Student: The target is the outer membrane protein assembly factor BamE from Burkholderiales: MLCACILAGCAAMTPPQAGQPQVAVLAHWGAPSGRYALADGAERLEYANGPFGRMTWMVDVGRDGRVQAVQQVLNEAHFADFAARVVGLSPAQVLLELGRPAERRQLGWLGGALWSWRYPTNDCLWFQVSFDNEGHASAASYGIDPSCDQPNDSNRN

The starting binder is a nanobody: QVQLQESGGGLVQSGGSLRLSCAASRNLSRFVLVGWYRQAPGNQRELVASIISSGLAMYVDSVKGRFTISRDIAENTVYLQMNSLNPEDTAVYYCKGLYRDGSRYTSYWGKGTQVTVSS

Structure prediction before any mutation:
């Protein structure tokens, strides 16, 4: 019988907890994949290190250098809440909410874009945000993740 | 062959309600995602609401609190209850579904149903 979940390996997989100092987070999880400024000198640390980019942990650190909040942001409940607020957001605001996407695709020569995030799901879905040619988010929706789709003749609209 | 058929559109006064239906010709539980879209003249088709296989609904800001998407697996039908309608909701409403057949995913669109909201 092995208590591997109590050893250093299980501790490394445990998300940071509120009150922990930032230096402990960095020592444990390494450099974040992104950093974002928050109000009152706080900072959001992005950890997009889950399998195939399906998990992104956001760790908010206050001015005092301590963890204030920790959230896995790539999930259907968060997507539903986000979608109700998405129109008009800037790319920076979208990154602050969802972290870096798995894919960024430029749509046409005038500058529209489509960003896509994978997330933990048993379906072949990913979450997508459209940006208009002025760089503002215009829509959010689910789509079929091309990495798991097997199209055929019946795939006509 | 899967087909989606919308119904329930029509003319309604501002402040009124309508319930749209999207009837699937095949087992609705195979749809991992069903969405309602709308298109007003001169505009691009836009998402209004969607429901995923878990039953969780998603709404755009302009309809949150006024519209409710739901499904009835036994009746193979997805509904859009539209309350507090205003003239800006005037559009052709389309149902779109993502159907799973094994490892294949196919998108199906309905033919649309007209909703007209008079002032």
């Amino acid at each position: 019988m092995l208590c591997a979940c109590i050893l250093a390996g299980c501790a490394a997989m445990t998300p940071p907890q509120a009150g922990q100092p930032q230096v402990a987070v960095l020592a444990h999880w390494g450099a974040p994949s992104g950093r974002y400024a928050l109000a009152d000198g706080a900072e959001r640390l992005e950890y997009a290190n889950g399998p195939f980019g399906r998990m992104t942990w956001m760790v908010d650190v206050g001015r005092d250098g301590r963890v204030q909040a920790v959230q896995q942001v790539l999930n259907e409940a968060h997507f539903a809440d986000f979608a109700a607020r998405v129109v008009g957001l800037s790319p920076a605001q979208v990154l602050l909410e969802l972290g870096r996407p798995a894919e960024r695709r430029q749509l046409g020569w005038l500058g529209g874009a489509l960003w896509s995030w994978r997330y933990p799901t048993n379906d072949c879905l990913w979450f997508q945000v459209s940006f208009d040619n002025e760089g503002h988010a215009s829509a959010a929706s689910y789509g079929i993740d091309p990495s798991c789709d097997q199209p055929n003749d019946s795939n006509r609209n | 062959q899967v087909q989606l058929q919308e119904s329930g559109g029509g003319l309604v006064q501002s402040g009124g309600s309508l319930r749209l239906s999207c009837a699937a010709s095949r087992n609705l539980s195979r749809f991992v995602l069903v969405g309602w879209y709308r298109q007003a003249p001169g505009n691009q088709r836009e998402l209004v609401a969607s429901i995923i296989s878990s039953g969780l609904a998603m709404y755009v800001d302009s309809v949150k609190g006024r519209f409710t998407i739901s499904r009835d697996i036994a009746e193979n039908t997805v509904y859009l209850q539209m309350n507090s309608l205003n003239p800006e909701d005037t559009a052709v409403y389309y149902c779109k579904g993502l159907y799973r057949d094994g490892s294949r995913y196919t998108s199906y669109w309905g033919k649309g149903t007209q909703v007209t909201v008079s002032s």

Tutor: All structures here, and all verdicts on whether binding rises, falls or holds, are computed rather than measured.

Student: Numbering sequentially along each chain, is it correct to say that the binder's Ser54Asp variant outperforms the starting sequence?

Tutor: No, it is predicted to underperform. Ser54, in CDR2, only grazes the target's Glu76, and with aspartate the complex has no reliable modelled arrangement. Repulsion between neighbouring carboxylates is a plausible cause. The starting sequence remains the parent.

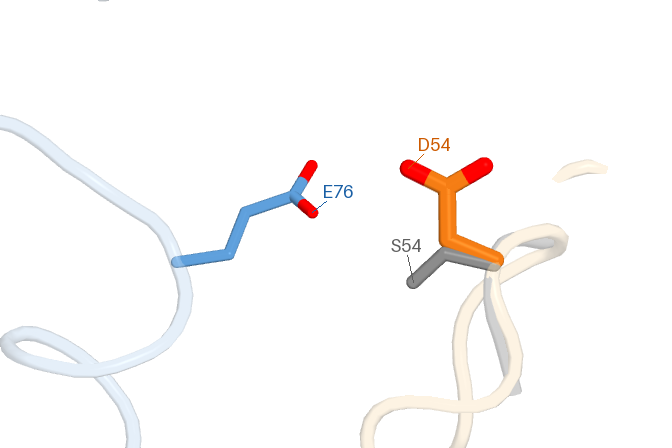
Ser54Asp is overlaid on the earlier pose near Glu76, with the old side chain gray, the new one orange and the target blue. Each close-up shows one of several predicted models, with close polar atoms joined by dashes; the description keeps to bonds found in a majority of the models.

Student: Does Leu56Ile make the nanobody bind better?

Tutor: Yes, predicted binding goes up substantially. Both side chains rest against the target's Glu76, but the binder's Met58 now also reaches the target's Ala80. Isoleucine branches closer to the backbone, which may settle CDR2 against this helix. This becomes the parent sequence.

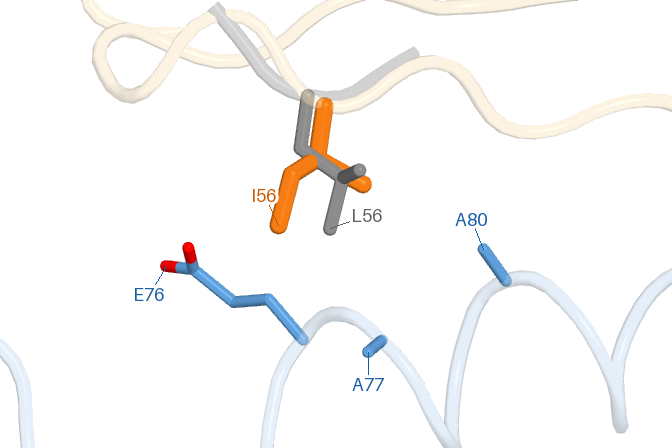
Leu56Ile is shown with the target's Glu76, Ala77 and Ala80.

Student: Does the variant with Ile56Lys and Tyr105Phe hold on more tightly?

Tutor: Seemingly not; its predicted grip loosens greatly. Lys56 gives up the target's Glu76 and merely brushes Ala80. In CDR3, Tyr105 hydrogen-bonds to the backbone of the target's Cys124 and lies against Cys124 and Ile144. Phe105, lacking the hydroxyl, loses that bond and Ile144, though it touches Asp123 and makes a backbone hydrogen bond with Gln150. The pose moves, and neither substitution can be blamed alone.

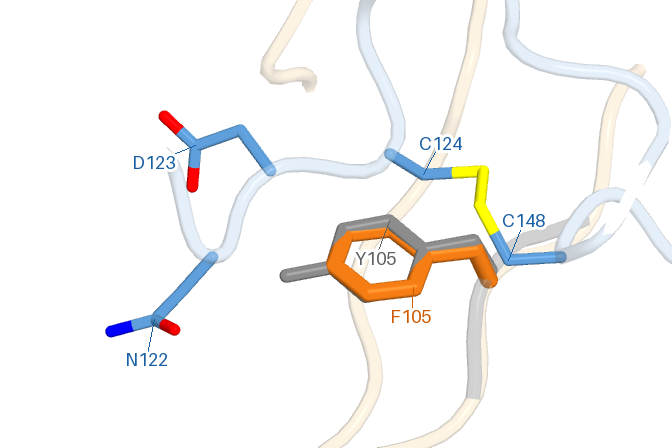
Tyr105Phe is shown with the target's Asn122, Asp123, Cys124 and Cys148, the old binder overlaid on the new pose.

Student: Is Leu33Tyr together with Ser103Trp favourable or unfavourable?

Tutor: Neither; the pair looks neutral in the predictions. In CDR1, position 33 trades the target's Tyr142 for Leu125 and Ile144. In CDR3, Trp103 loses serine's hydrogen bond to the backbone of the target's Asn152 and finds no lasting partner. The binder repositions, gaining contact with the target's Ser141 and Phe127 while losing Glu76 and Ala80, so gains may offset losses. The parent sequence stays.

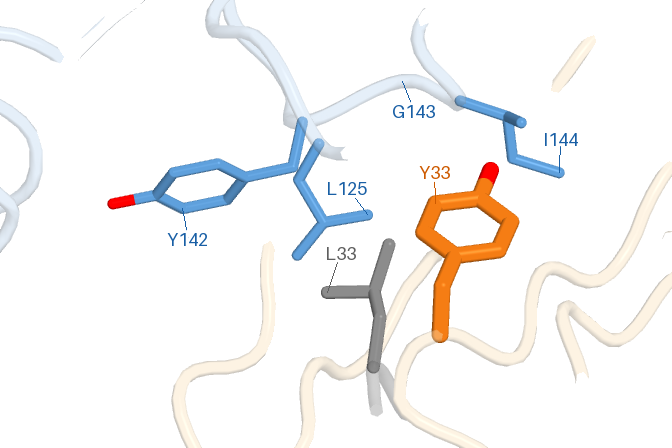
Leu33Tyr is shown with the target's Leu125, Tyr142, Gly143 and Ile144.

Student: Is binding impaired by Arg104Thr?

Tutor: Yes, severely, according to the prediction. Arg104 in CDR3 only skims the target's Pro151, whereas threonine sits against Gln150. However, the binder shifts, gaining contacts around the target's Leu125 while its Met58 leaves Ala80 and its Lys64 leaves Ala84. Loosening from that helix may outweigh the gains.

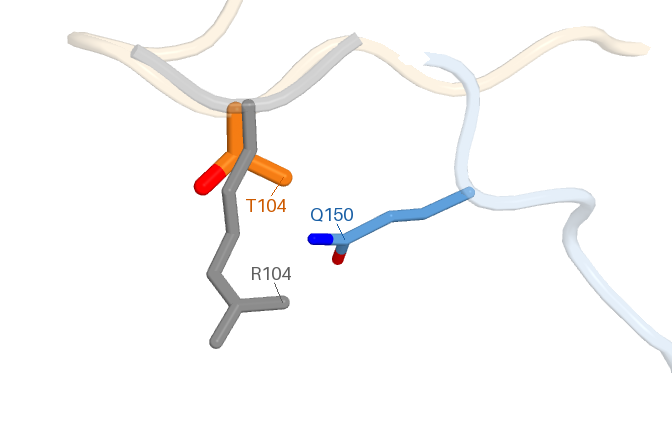
Arg104Thr is shown with the target's Gln150, the old binder overlaid on the new pose.

Student: Would Met58Gln leave the nanobody binding any differently from the parent sequence?

Tutor: Yes, it is expected to bind far more weakly. Met58 in CDR2 nestles among the target's Ala80, Ala83 and Tyr142, and glutamine keeps only Ala83. The two are similar in length, so a polar amide probably suits this hydrophobic patch poorly.

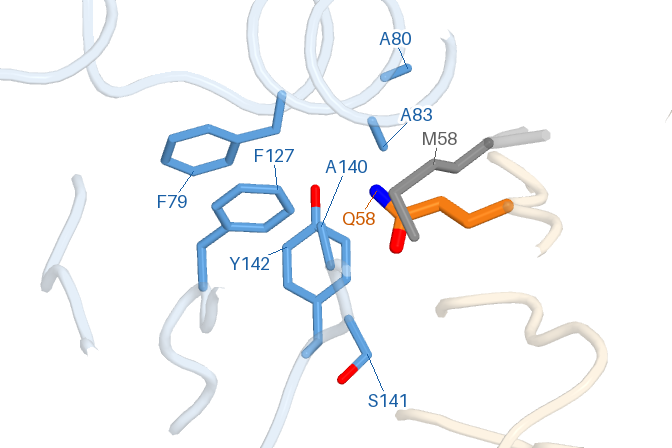
Met58Gln is shown with target residues including Ala80, Ala83, Phe127 and Tyr142.

Student: Does the Tyr59Trp variant outperform the parent sequence?

Tutor: No, it is predicted to underperform badly. Tyr59, at the end of CDR2, has only glancing contact with the target's Ala83 and Ala84. Tryptophan keeps no stable contact, and neighbouring Met58 loses the target's Ala80. The larger ring may disturb how this stretch is presented.

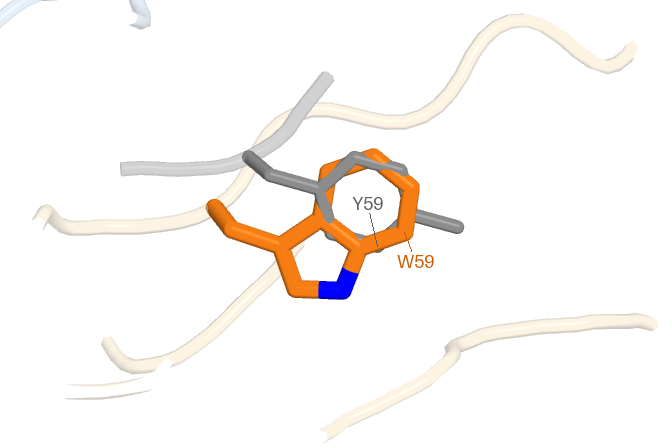
Tyr59Trp is shown, with no target residue near enough to draw.

Student: Do Ile56Leu and Met58Ser together improve binding?

Tutor: No, predicted binding is much worse. The parent's Ile56 meets the target's Glu76 and its Met58 covers Ala80, Ala83 and Tyr142, but this variant cannot be placed reliably. Leu56 still allows a defined pose in the starting sequence, which suggests that small, polar serine adds to the damage by leaving the hydrophobic patch unfilled.

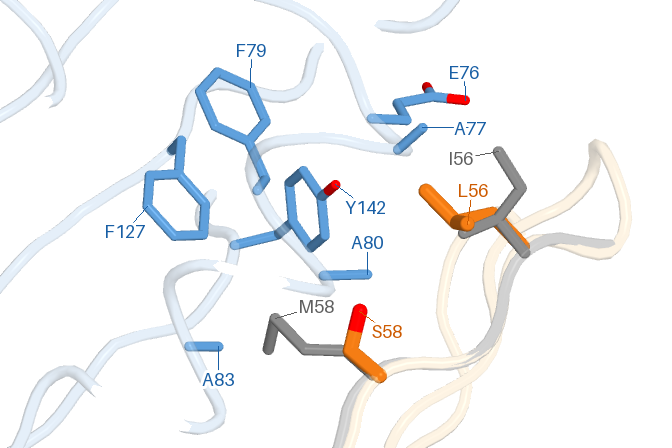
Ile56Leu and Met58Ser are overlaid on the earlier pose, beside target residues including Glu76, Ala80, Ala83 and Tyr142.

Student: Does the Tyr59Val variant hold the target more tightly?

Tutor: Apparently not; its modelled grip is far looser. Valine grazes the target's Ala83 and Ala84 just as tyrosine does, and the binder's Met58 even adds the target's Phe127, so contacts do not explain the drop. Since both larger and smaller replacements fare poorly, Tyr59 may support the nanobody's own structure.

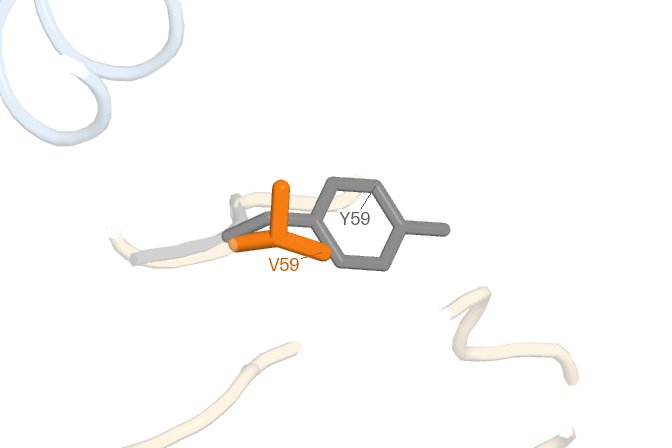
Tyr59Val is shown, with no target residue within drawing range.

Student: Is Thr106Asp favourable or unfavourable for binding?

Tutor: Favourable, by prediction. Neither residue at this CDR3 position makes sustained contact with the target. Nearby, however, the binder's Ser103 now lies against the target's Gln150 with a backbone-to-backbone hydrogen bond, and its Arg104 settles against Pro151. Aspartate may act indirectly by shaping the loop. This is the new parent sequence.

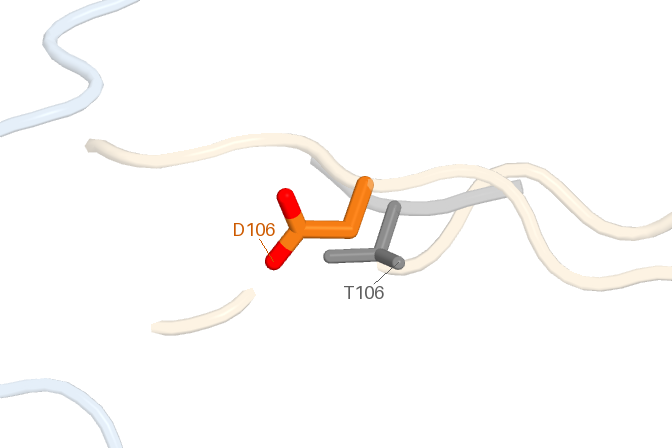
Thr106Asp is shown, with no target residue close enough to appear.

Student: Does Arg26Leu impair binding?

Tutor: No, predicted binding is preserved. Neither arginine nor leucine at this CDR1 position engages the target consistently, which may be why removing the charge matters little. The parent sequence keeps Arg26.

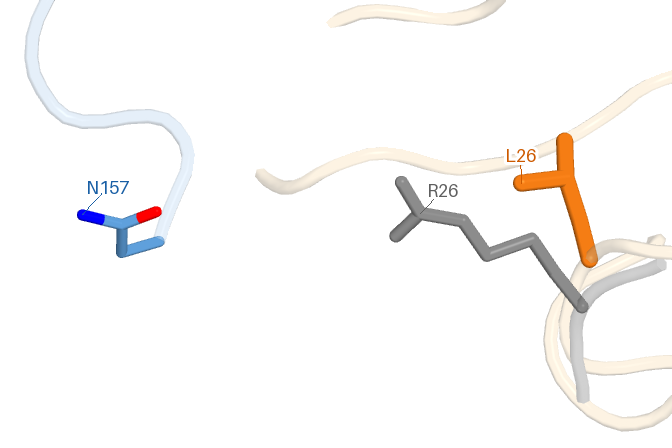
Arg26Leu is shown with the target's Asn157.

Student: Would the Ala57Tyr variant bind any differently?

Tutor: Yes, much more weakly in the prediction. Both residues only brush the target's Ala80, so contacts offer no explanation. A bulky ring between the binder's Ile56 and Met58 might strain CDR2.

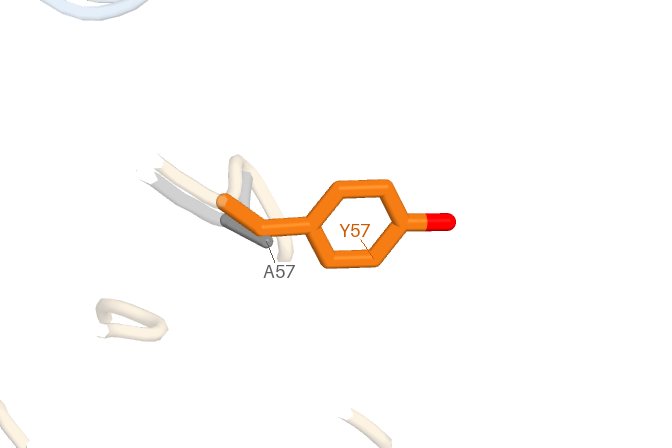
Ala57Tyr is shown, with no target residue near enough to include.

Student: Is it correct that Tyr99Phe outperforms the parent sequence?

Tutor: No, predicted performance is on par. Neither ring at this CDR3 position has a lasting target partner, so the hydroxyl appears dispensable. The substitution is not carried forward.

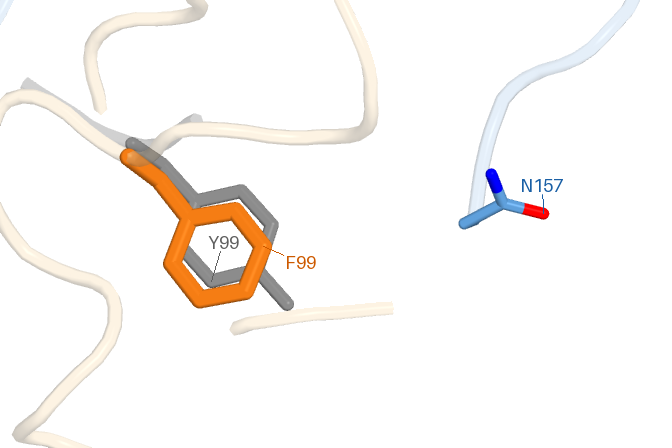
Tyr99Phe is shown with the target's Asn157.

Student: Does Tyr105Asp make the nanobody bind better?

Tutor: No, it is predicted to bind far worse. In the current parent, Tyr105 lies against the target's Cys124, Ile144 and Asp149, and its backbone hydrogen-bonds to Asp149. Aspartate loses those contacts and puts a negative charge beside Asp149. The binder's Ser103 and Arg104 also let go of Gln150 and Pro151, although its Arg100 gains a hydrogen bond to the backbone of Asp123. Lost ring packing and charge repulsion probably both contribute.

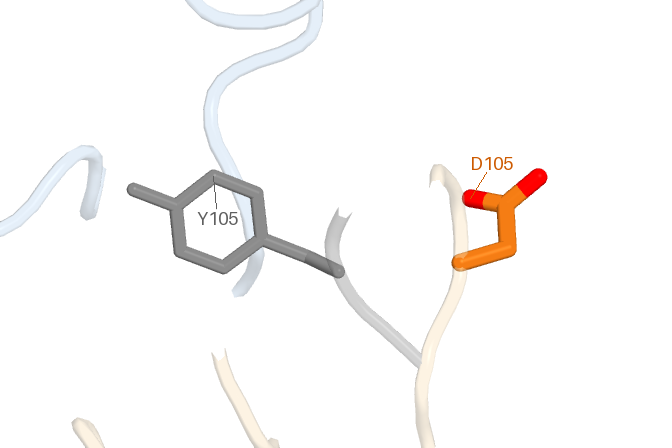
Tyr105Asp is shown with the old binder overlaid on the new pose and no target residue near enough to draw.

Student: Does the variant with Ile52Val and Asp101Tyr hold on more tightly?

Tutor: Seemingly yes; its predicted grip tightens. Val52 in CDR2 keeps isoleucine's contacts with the target's Glu76 and Tyr142. In CDR3, Asp101 has no regular partner, whereas Tyr101 lies along the target's Asn155, Arg156 and Asn157. The binder's Arg30 also gains a hydrogen bond to the backbone of Asn157, while its Ile56 reaches Ala77 and its Met58 reaches Phe127. The ring's broad surface could help, but the substitutions come together, so neither earns sole credit. Both are kept.

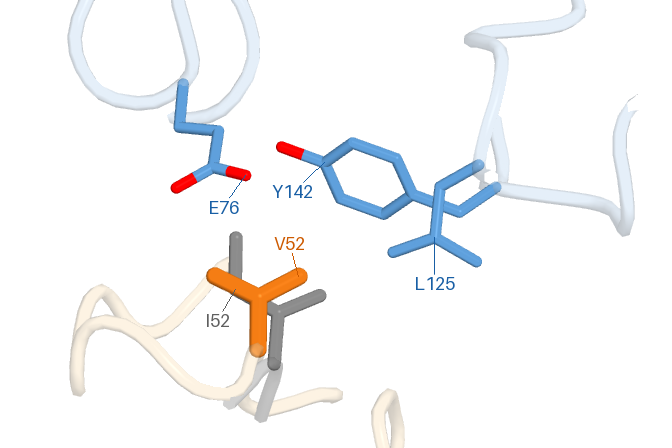
Ile52Val is shown with the target's Glu76, Leu125 and Tyr142.

Student: Which design comes out best overall?

Tutor: That variant, which carries Ile52Val, Leu56Ile, Asp101Tyr and Thr106Asp. It has a confidently modelled interface and is predicted to bind far better than the starting nanobody.

Its sequence is: QVQLQESGGGLVQSGGSLRLSCAASRNLSRFVLVGWYRQAPGNQRELVASIVSSGIAMYVDSVKGRFTISRDIAENTVYLQMNSLNPEDTAVYYCKGLYRYGSRYDSYWGKGTQVTVSS

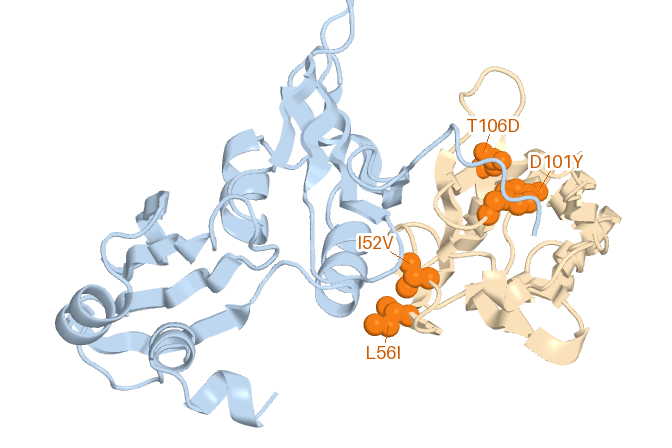
The whole final complex has the target in pale blue, the binder in pale orange and the side chains that differ from the start as orange spheres.

Student: What does this target want from a binder?

Tutor: The predictions favor hydrophobic CDR2 side chains against the target's helix and adjoining strands: valine or isoleucine at 52, isoleucine at 56, and methionine at 58 to cover the target's Ala80, Ala83, Phe127 and Tyr142. Beside them, the binder's Ser53 and Ser54 hydrogen-bond to the target's Asp123 and Glu76, while its Val32, Leu33 and Leu98 supply nonpolar contact with Leu125, Tyr142 and Ile144, respectively.

In CDR3, they favor Tyr105 against the target's Cys124, Ile144 and Asp149, Ser103 and Arg104 along the loop around the target's Gln150, and Asp106 as apparent indirect support. Tyr101, seen only with Val52, adds contact with the target's tail.

They disfavor negative charge at binder positions 54 and 105, near the target's acidic residues, and polar replacements for Met58. Ala57, Tyr59 and Arg104 are also best kept, since replacing them is predicted to cost heavily even where their direct contact is light.